# Mutating a nanobody against a DJ-1/PfpI family protein

Target, a DJ-1/PfpI family protein from Lactobacillales: MKTAVFLLLNEYADWEGAYLSSQLNQLTDWTVKTASIQKTIHSIGGFQTKVDYSINEIPLETELLVLIGGNSWHINSLEITNLIKNRLVAGKTVAAICGRVMSNIQTCLDSWKNKL

Starting nanobody, numbered sequentially along the chain: QVQLQESGGGTVQPGGSLKLSCSAAPEGNIFILKMGWFRQAPGQEREFVAGINFVDDSTYYADSVKGRFTISRDNAMNAVYLQMNSVKAEDTAVYYCAAGLMVDDVEKEEEYDYWGQGTQVTVSS

Folding the sequences together gives this model.
């Protein structure tokens, strides 16, 4: 069983993860889970999402971490940056489906490009 | 497993100032997302004093300390500070540092996962 964890921040872009999550969760060897920095978040489209994990609870064996864009990525968070960096240093997969508000992960993107 | 160590407690005159410090030592890759200060006077329930959301640096204060106390953090040190100005007799308490692993409800003690041992602050003439 492979797990994809979608990192969603408040005001996440509903459309960015909708296709990938739907396709993965229908596969027999995949399951989709959600994570955030708070228990409940709201999408740009007005959906309330109760996440499965805090960023501290994302299982170590997670196959894929998917970053979903939205209106909250303008925050320069060392904690989220370090989450991404720790996965890349461990040789684990990170994917980003993001709009133009991903500036706070730029340092991690530079490290990620070196791994790809 | 986060170890919290408070410091800076002591005796201060009414109208004086005192600065409390709390350092956090997380084990492994634990992300601390909020920290706060709570206090307990003898015979009273523990109450929220001040808190800070580590993700966006927003700060929160109990009404009784607004304008007198300031919470701040040191990004490099995993540390928070409580600057106590214009202290009053009712500020006498044991002050506890707390750390949380999610940013929800900074003012609620049940949303904090780790606690320090406390440091005594005494306001007396």
């Amino acid at each position: 069983m492979k797990t994809a964890v979608f990192l969603l921040l408040n005001e996440y872009a509903d459309w960015e993860g909708a296709y990938l999550s739907s396709q993965l969760n229908q596969l027999t060897d995949w399951t989709v889970k959600t994570a955030s920095i708070q228990k409940t978040i709201h999408s740009i489209g007005g959906f309330q999402t109760k996440v499965d994990y805090s960023i501290n609870e994302i299982p170590l064996e997670t196959e894929l971490l998917v970053l979903i864009g939205g209106n909250s990525w303008h925050i320069n968070s060392l904690e989220i940056t370090n989450l991404i960096k720790n996965r890349l240093v461990a040789g684990k997969t990170v994917a980003a489906i993001c709009g133009r508000v991903m500036s706070n992960i730029q340092t991690c993107l530079d490290s990620w490009k070196n791994k790809l | 497993q986060v170890q919290l160590q408070e410091s800076g407690g002591g005796t201060v005159q009414p109208g004086g100032s005192l600065k409390l410090s709390c350092s956090a030592a997380p084990e492994g890759n634990i992300f601390i997302l909020k920290m706060g200060w709570f206090r307990q006077a003898p015979g009273q329930e523990r109450e929220f004093v001040a808190g800070i959301n580590f993700v966006d640096d927003s700060t929160y204060y109990a009404d009784s300390v607004k304008g007198r106390f300031t919470i701040s953090r040191d990004n490099a040190m995993n540390a928070v500070y409580l600057q106590m100005n214009s202290v009053k007799a009712e500020d006498t308490a044991v002050y506890y540092c707390a750390a949380g692993l999610m940013v929800d409800d900074v003012e609620k003690e049940e949303e904090y996962d780790y606690w320090g041992q406390g440091t005594q602050v005494t306001v007396s003439s």

All structures and binding outcomes described here were predicted by computation, and none was measured in an assay.

## Methionine 102 to tryptophan

The first mutation changed methionine 102 to tryptophan in the nanobody's CDR3, where Met102 lay against target Ile37, Gln38, Lys39 and Ser54. The modelled interface improved, and this mutant became the template. Trp102 kept those neighbours and reached target Val51 and Tyr53, probably because its broad indole covered more loop surface.

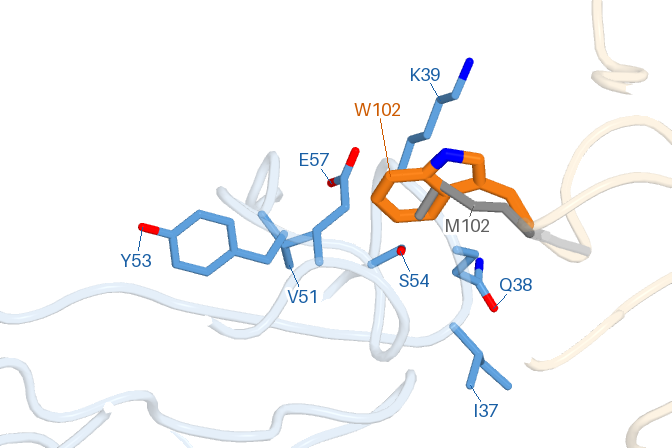
Methionine 102 to tryptophan (old side chain gray, new orange), with target residues including Ile37, Val51 and Tyr53 in blue. Throughout, dashed lines are the polar contacts of just the one model drawn; the text goes by what most predictions agree on, which may be fewer bonds.

## Valine 55 to leucine

In CDR2, Val55 touched target Ile37. Changing valine 55 to leucine ranked worse, so the template stood. Leu55 added contact with target Glu79, perhaps unhelpfully crowding a carboxylate with hydrocarbon.

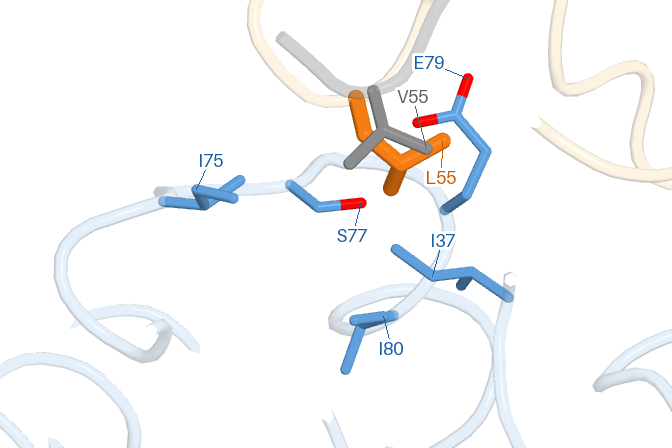
Valine 55 to leucine, beside target Ile37 and Glu79.

## Tryptophan 102 to threonine

Mutating tryptophan 102 to threonine replaced the ring spanning the target loops around Gln38 and Tyr53. The result was a predicted loss, and tryptophan stayed. Thr102 only grazed target Ile37, Gln38 and Ser54, apparently too short to cover them.

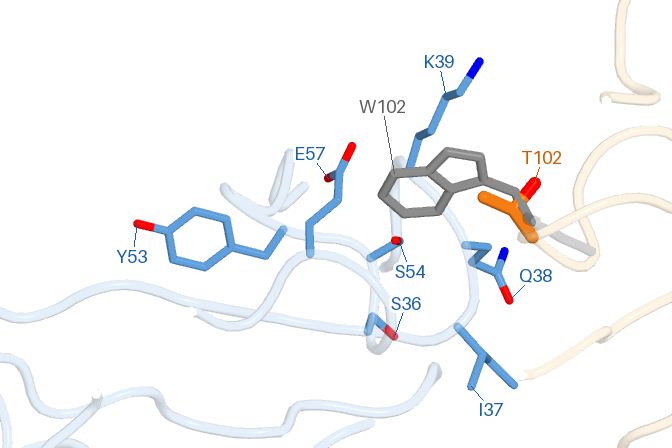
Tryptophan 102 to threonine, with target Ile37, Gln38 and Ser54.

## Glutamate 111 to isoleucine

Glu111 of CDR3 formed a salt bridge with target Lys39. The mutation of glutamate 111 to isoleucine came out behind in the prediction and was dropped. Ile111 scarcely reached the lysine, and the missing charge pair was the likely cost.

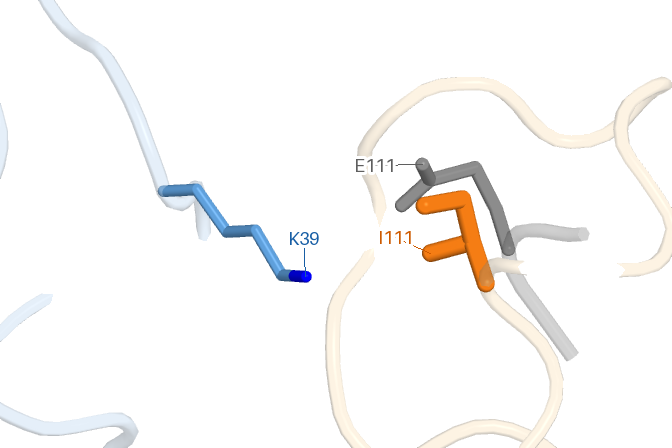
Glutamate 111 to isoleucine, near target Lys39.

## Tryptophan 102 to glutamine

Changing tryptophan 102 to glutamine put a flexible amide where the indole had met target Ile37 to Lys39, Val51, Tyr53 and Ser54. This mutant ranked far worse and was discarded. No reliable binding pose emerged, so lost aromatic packing was only a plausible explanation.

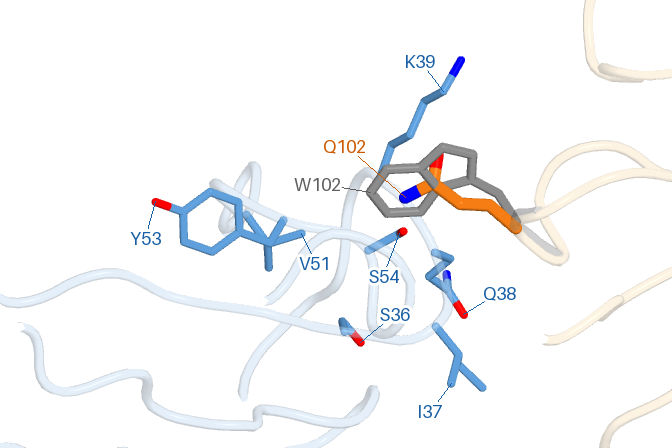
Tryptophan 102 to glutamine, with target Lys39, Val51 and Tyr53.

## Leucine 33 to tyrosine

In CDR1, Leu33 rested on target Ile37, Ile55 and Glu79. On changing leucine 33 to tyrosine, the modelled interface deteriorated sharply, and leucine was retained. The nanobody could not be placed with confidence; possibly the ring was too bulky here.

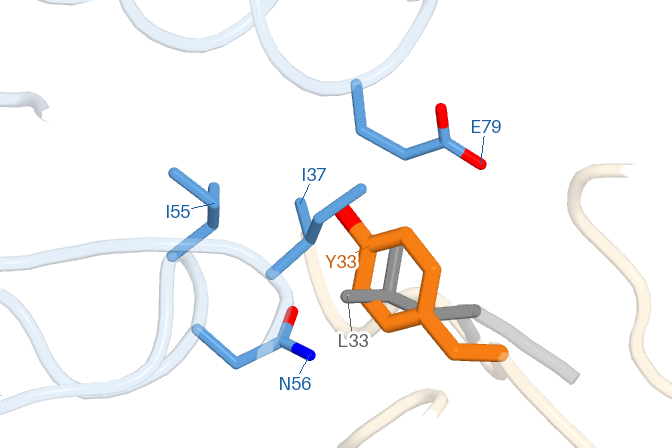
Leucine 33 to tyrosine, with target Ile37, Ile55 and Glu79.

## Phenylalanine 31 to isoleucine and valine 103 to threonine

This mutant combined phenylalanine 31 to isoleucine with valine 103 to threonine. Phe31 in CDR1 had contacted target Ile55, Asn56, Glu79, Asn82 and Leu83, with a backbone hydrogen bond to Asn56. Val103 in CDR3 had touched target Ile37 and Gln38, pairing backbones with Ile37.

The pair gave a predicted gain and became the template. Ile31 stopped packing against Asn56 but kept the other interactions. Thr103 gave up Gln38 and added a hydrogen bond to the Ile37 backbone, as its hydroxyl allowed. Elsewhere, nanobody Asn29 met target Asn86, and nanobody Leu101 met target Asn56. Either mutation, or both, could have been responsible.

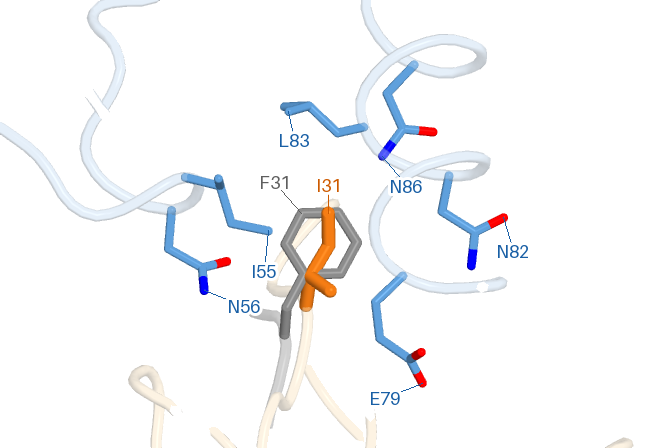
Phenylalanine 31 to isoleucine, with target Ile55, Asn82 and Leu83.

## Tryptophan 102 to histidine and threonine 103 to isoleucine

Changing tryptophan 102 to histidine and threonine 103 to isoleucine altered both the ring across the target loops and the hydroxyl bonded to target Ile37. A large predicted loss followed, and neither was kept. His102 touched only target Lys39, while Ile103 kept the backbone pairing and reached target Gln38 but lacked the extra hydrogen bond. Both the smaller ring and the missing hydroxyl may have mattered.

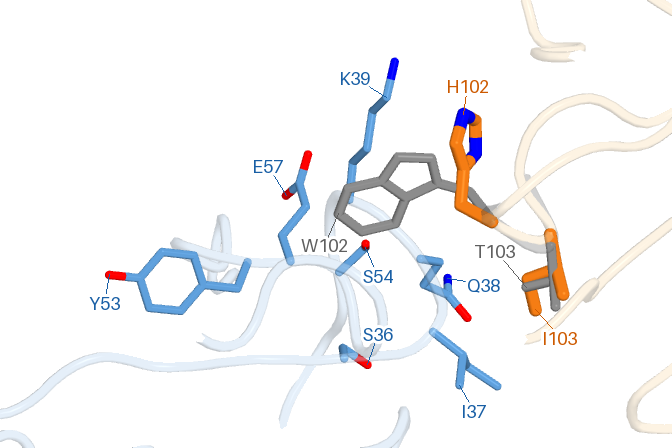
Tryptophan 102 to histidine and threonine 103 to isoleucine, with target Ile37, Gln38 and Lys39.

## Isoleucine 31 to valine and aspartate 104 to glutamine

Next came isoleucine 31 to valine with aspartate 104 to glutamine. Ile31 had sat against the target helices around Ile55 and Leu83; Asp104 had touched target Gln38 and Lys39, hydrogen bonding to the lysine's backbone. The mutant was far inferior by the score and was set aside. Without a dependable pose, contacts could not explain why.

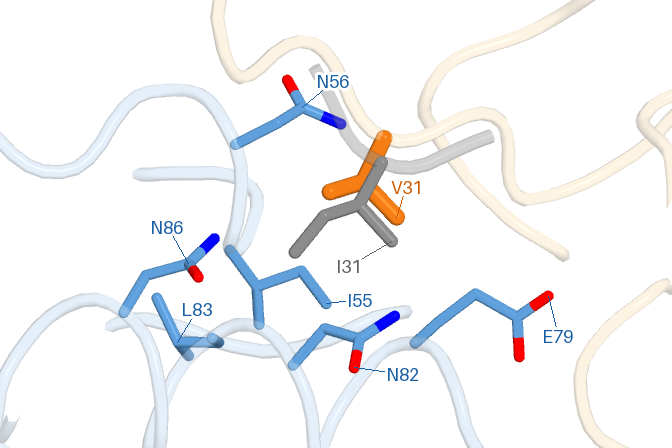
Isoleucine 31 to valine, with target Ile55, Glu79 and Leu83.

## Leucine 101 to serine

Leu101 in CDR3 leaned on target Asn56. Mutating leucine 101 to serine ranked worse, leaving the template unchanged. Ser101 hydrogen bonded to Asn56 and, through its backbone, to target Ser54. Such bonds compete with water and perhaps did not repay the loss of leucine's fit.

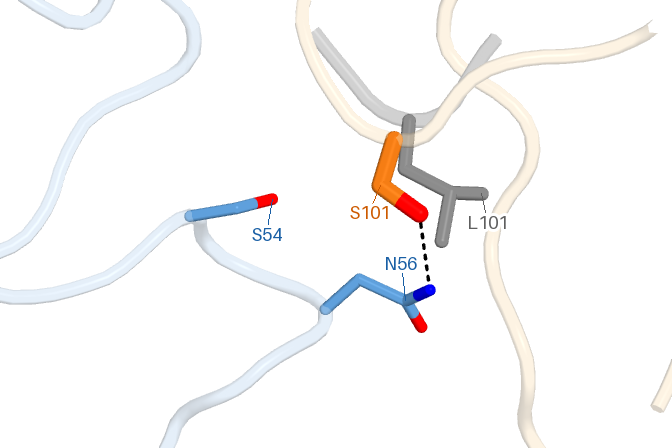
Leucine 101 to serine, beside target Ser54 and Asn56.

## Phenylalanine 54 to leucine and leucine 101 to isoleucine

The nanobody's Phe54 and Leu101 contacted target Glu79 and Asn56, respectively. Together, phenylalanine 54 to leucine and leucine 101 to isoleucine came out behind in the prediction and were not adopted. Ile101 kept Asn56 and gained packing and a backbone hydrogen bond with target Ser54, but Leu54 merely brushed Glu79. The lost ring or the altered branching could have been the cause.

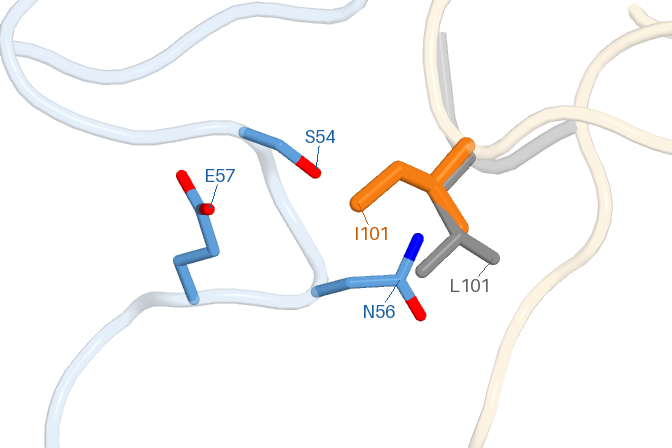
Leucine 101 to isoleucine, with target Ser54, Asn56 and Glu57.

## Isoleucine 31 to leucine

Changing isoleucine 31 to leucine moved a branch in the side chain that met target Ile55, Glu79, Asn82 and Leu83. The modelled interface deteriorated greatly, so isoleucine remained. Leu31 retained only Ile55 and the backbone bond to target Asn56. Nanobody Asn29 lost target Asn86, although nanobody Leu101 gained a backbone bond to target Ser54. Since the side chains are isomers, shape seemed decisive.

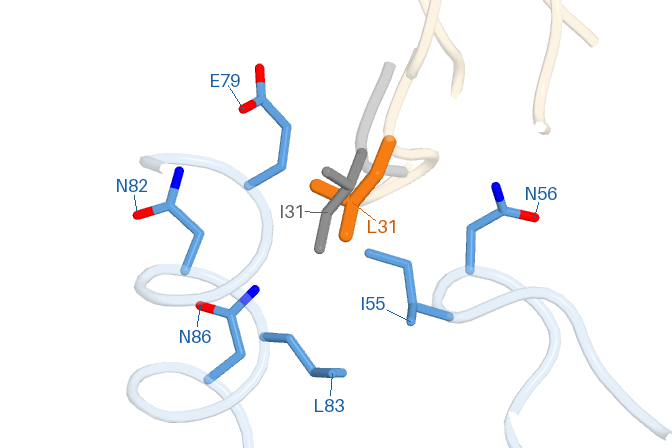
Isoleucine 31 to leucine, with target Ile55, Asn82 and Leu83.

## Valine 55 to phenylalanine

The mutation of valine 55 to phenylalanine enlarged a side chain that touched just target Ile37. It ranked better and became the template. Phe55 kept Ile37 and reached target Leu9, Ser72, Ile75, Ser77 and Ile80. The ring appeared to fill a largely hydrophobic recess, outweighing the lost contact between nanobody Leu101 and target Asn56.

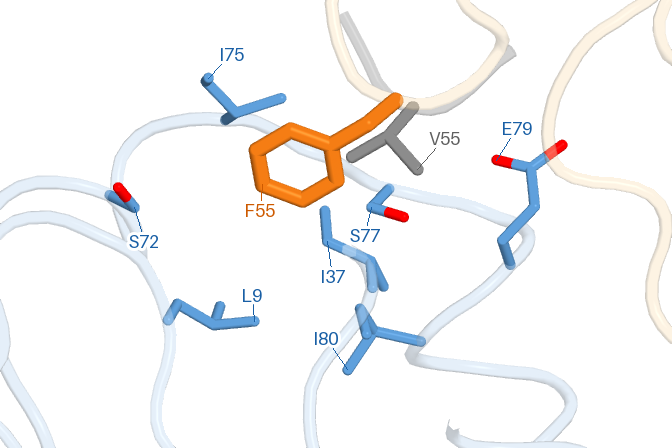
Valine 55 to phenylalanine, with target Leu9, Ile37, Ile75 and Ile80.

## Phenylalanine 55 to leucine

Changing phenylalanine 55 to leucine replaced the ring lying among target Leu9, Ile37, Ile75 and Ile80. The predicted loss was large, and phenylalanine stayed. Leu55 reached only Ile37, suggesting that hydrophobicity without the ring's reach was insufficient. Nanobody Leu101 regained target Asn56, while nanobody Ile31 lost target Asn82.

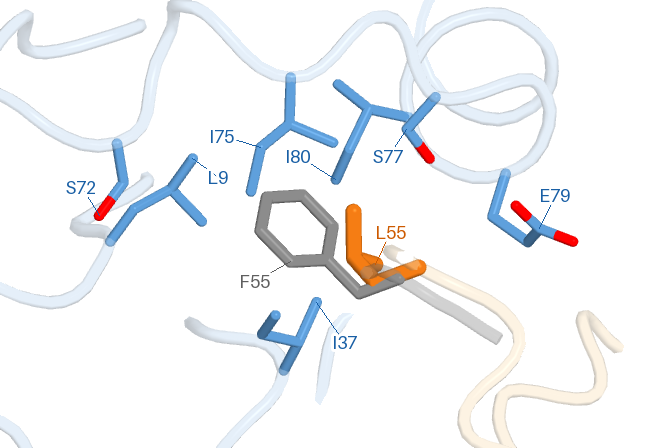
Phenylalanine 55 to leucine, with target Leu9, Ile37 and Ile80.

## Phenylalanine 55 to isoleucine

Mutating phenylalanine 55 to isoleucine offered the same target recess a β-branched side chain. This ranked far worse and was dropped. Ile55 touched only target Ile37 and Ser77, and nanobody Ile31 again lost target Asn82. Nanobody Leu101 gained packing against target Asn56 and backbone bonds to it and Ser54, seemingly too little to offset the vacated recess.

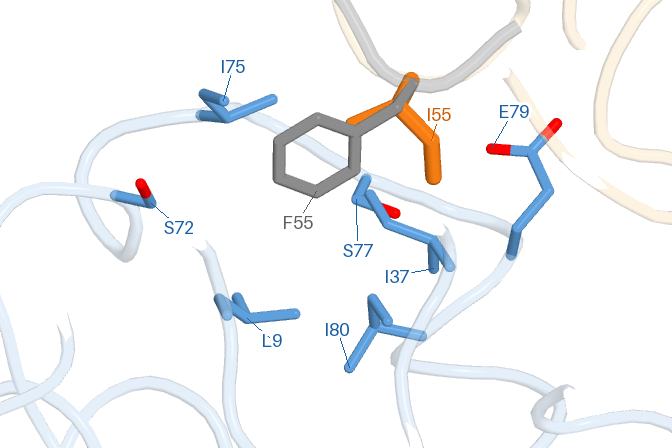
Phenylalanine 55 to isoleucine, with target Ile37, Ile75 and Ser77.

## Asparagine 29 to glutamate and phenylalanine 54 to valine

This mutant paired asparagine 29 to glutamate with phenylalanine 54 to valine, at positions touching target Asn86 and Glu79, respectively. It fell far behind in the prediction, and the template stood. Glu29 still met Asn86, but Val54 hardly reached Glu79. Nanobody Phe55 lost target Leu9 and Ser72, and Ile31 lost target Asn82, though Leu101 regained target Asn56. Phe54 may have helped seat its neighbour, but the added charge could also have contributed.

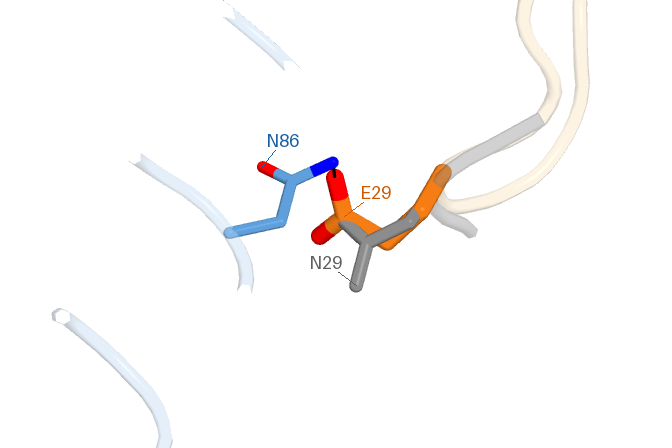
Asparagine 29 to glutamate, beside target Asn86.

## Tryptophan 102 to glutamate

Changing tryptophan 102 to glutamate put an acid where the indole had covered target Lys39 and the surrounding loops. The mutant was much inferior by the score and was not kept. Glu102 touched target Ser54 and formed a salt bridge with Lys39, but lay near target Glu57. Repulsion and lost packing probably outweighed the new bridge.

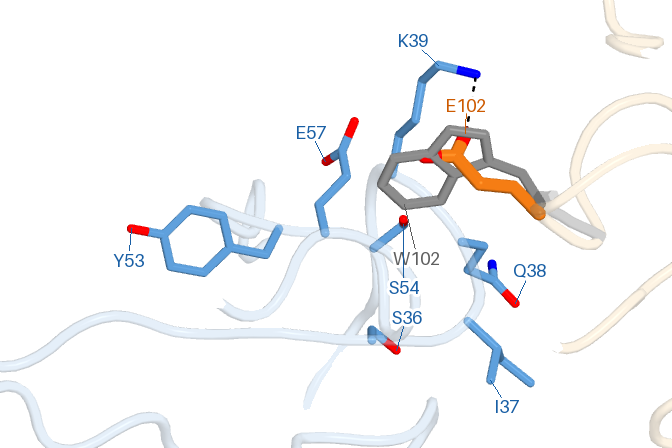
Tryptophan 102 to glutamate, with target Lys39, Ser54 and Glu57.

## Leucine 33 to tyrosine in the Phe55 template

Leucine 33 to tyrosine was made on the updated template, where Leu33 still contacted target Ile37, Ile55 and Glu79. It ranked far worse, and leucine remained. Again no trustworthy pose emerged, consistent with limited room but not proof of it.

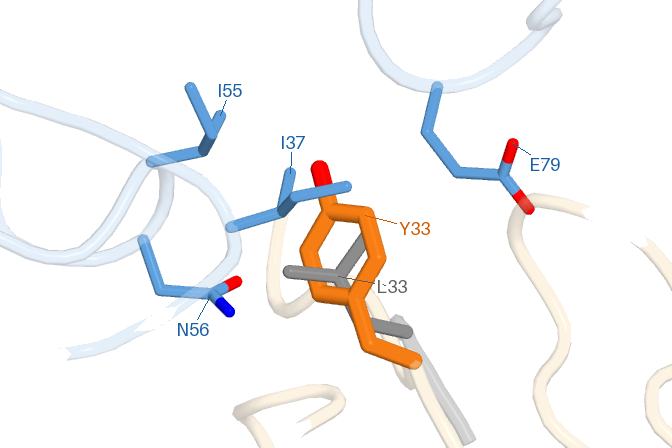
Leucine 33 to tyrosine, with target Ile37, Ile55, Asn56 and Glu79.

## The final design and what the predictions favored

The best design carried phenylalanine 31 to isoleucine, valine 55 to phenylalanine, methionine 102 to tryptophan and valine 103 to threonine. It ranked far better than the start, with a confidently modelled interface.

Final nanobody: QVQLQESGGGTVQPGGSLKLSCSAAPEGNIIILKMGWFRQAPGQEREFVAGINFFDDSTYYADSVKGRFTISRDNAMNAVYLQMNSVKAEDTAVYYCAAGLWTDDVEKEEEYDYWGQGTQVTVSS

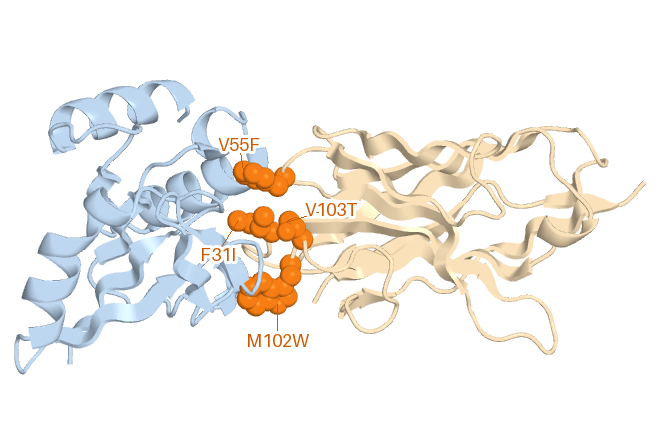
The final complex, with the target pale blue, the nanobody pale orange and side chains differing from the start as orange spheres.

The predictions favored large aromatic anchors on the binder: Trp102 across the target loops around Gln38 and Tyr53, and Phe55 among target Leu9, Ile37, Ile75 and Ile80. Against the target helices they favored aliphatic residues of particular shape, Ile31 and Leu33. Acidic Glu111 was preferred to isoleucine opposite target Lys39. Binder Thr103 and Asp104 bonded to the target backbone, while Phe54 and a salt bridge from framework Arg73 engaged target Glu79, although none of these was tested alone.

The changes to avoid, by these predictions, were smaller or polar replacements for Trp102, aliphatic residues at 55, leucine at 31, tyrosine at 33 and serine at 101. Added hydrogen bonds or salt bridges brought no predicted gain when a lone mutation traded well-fitted packing for them.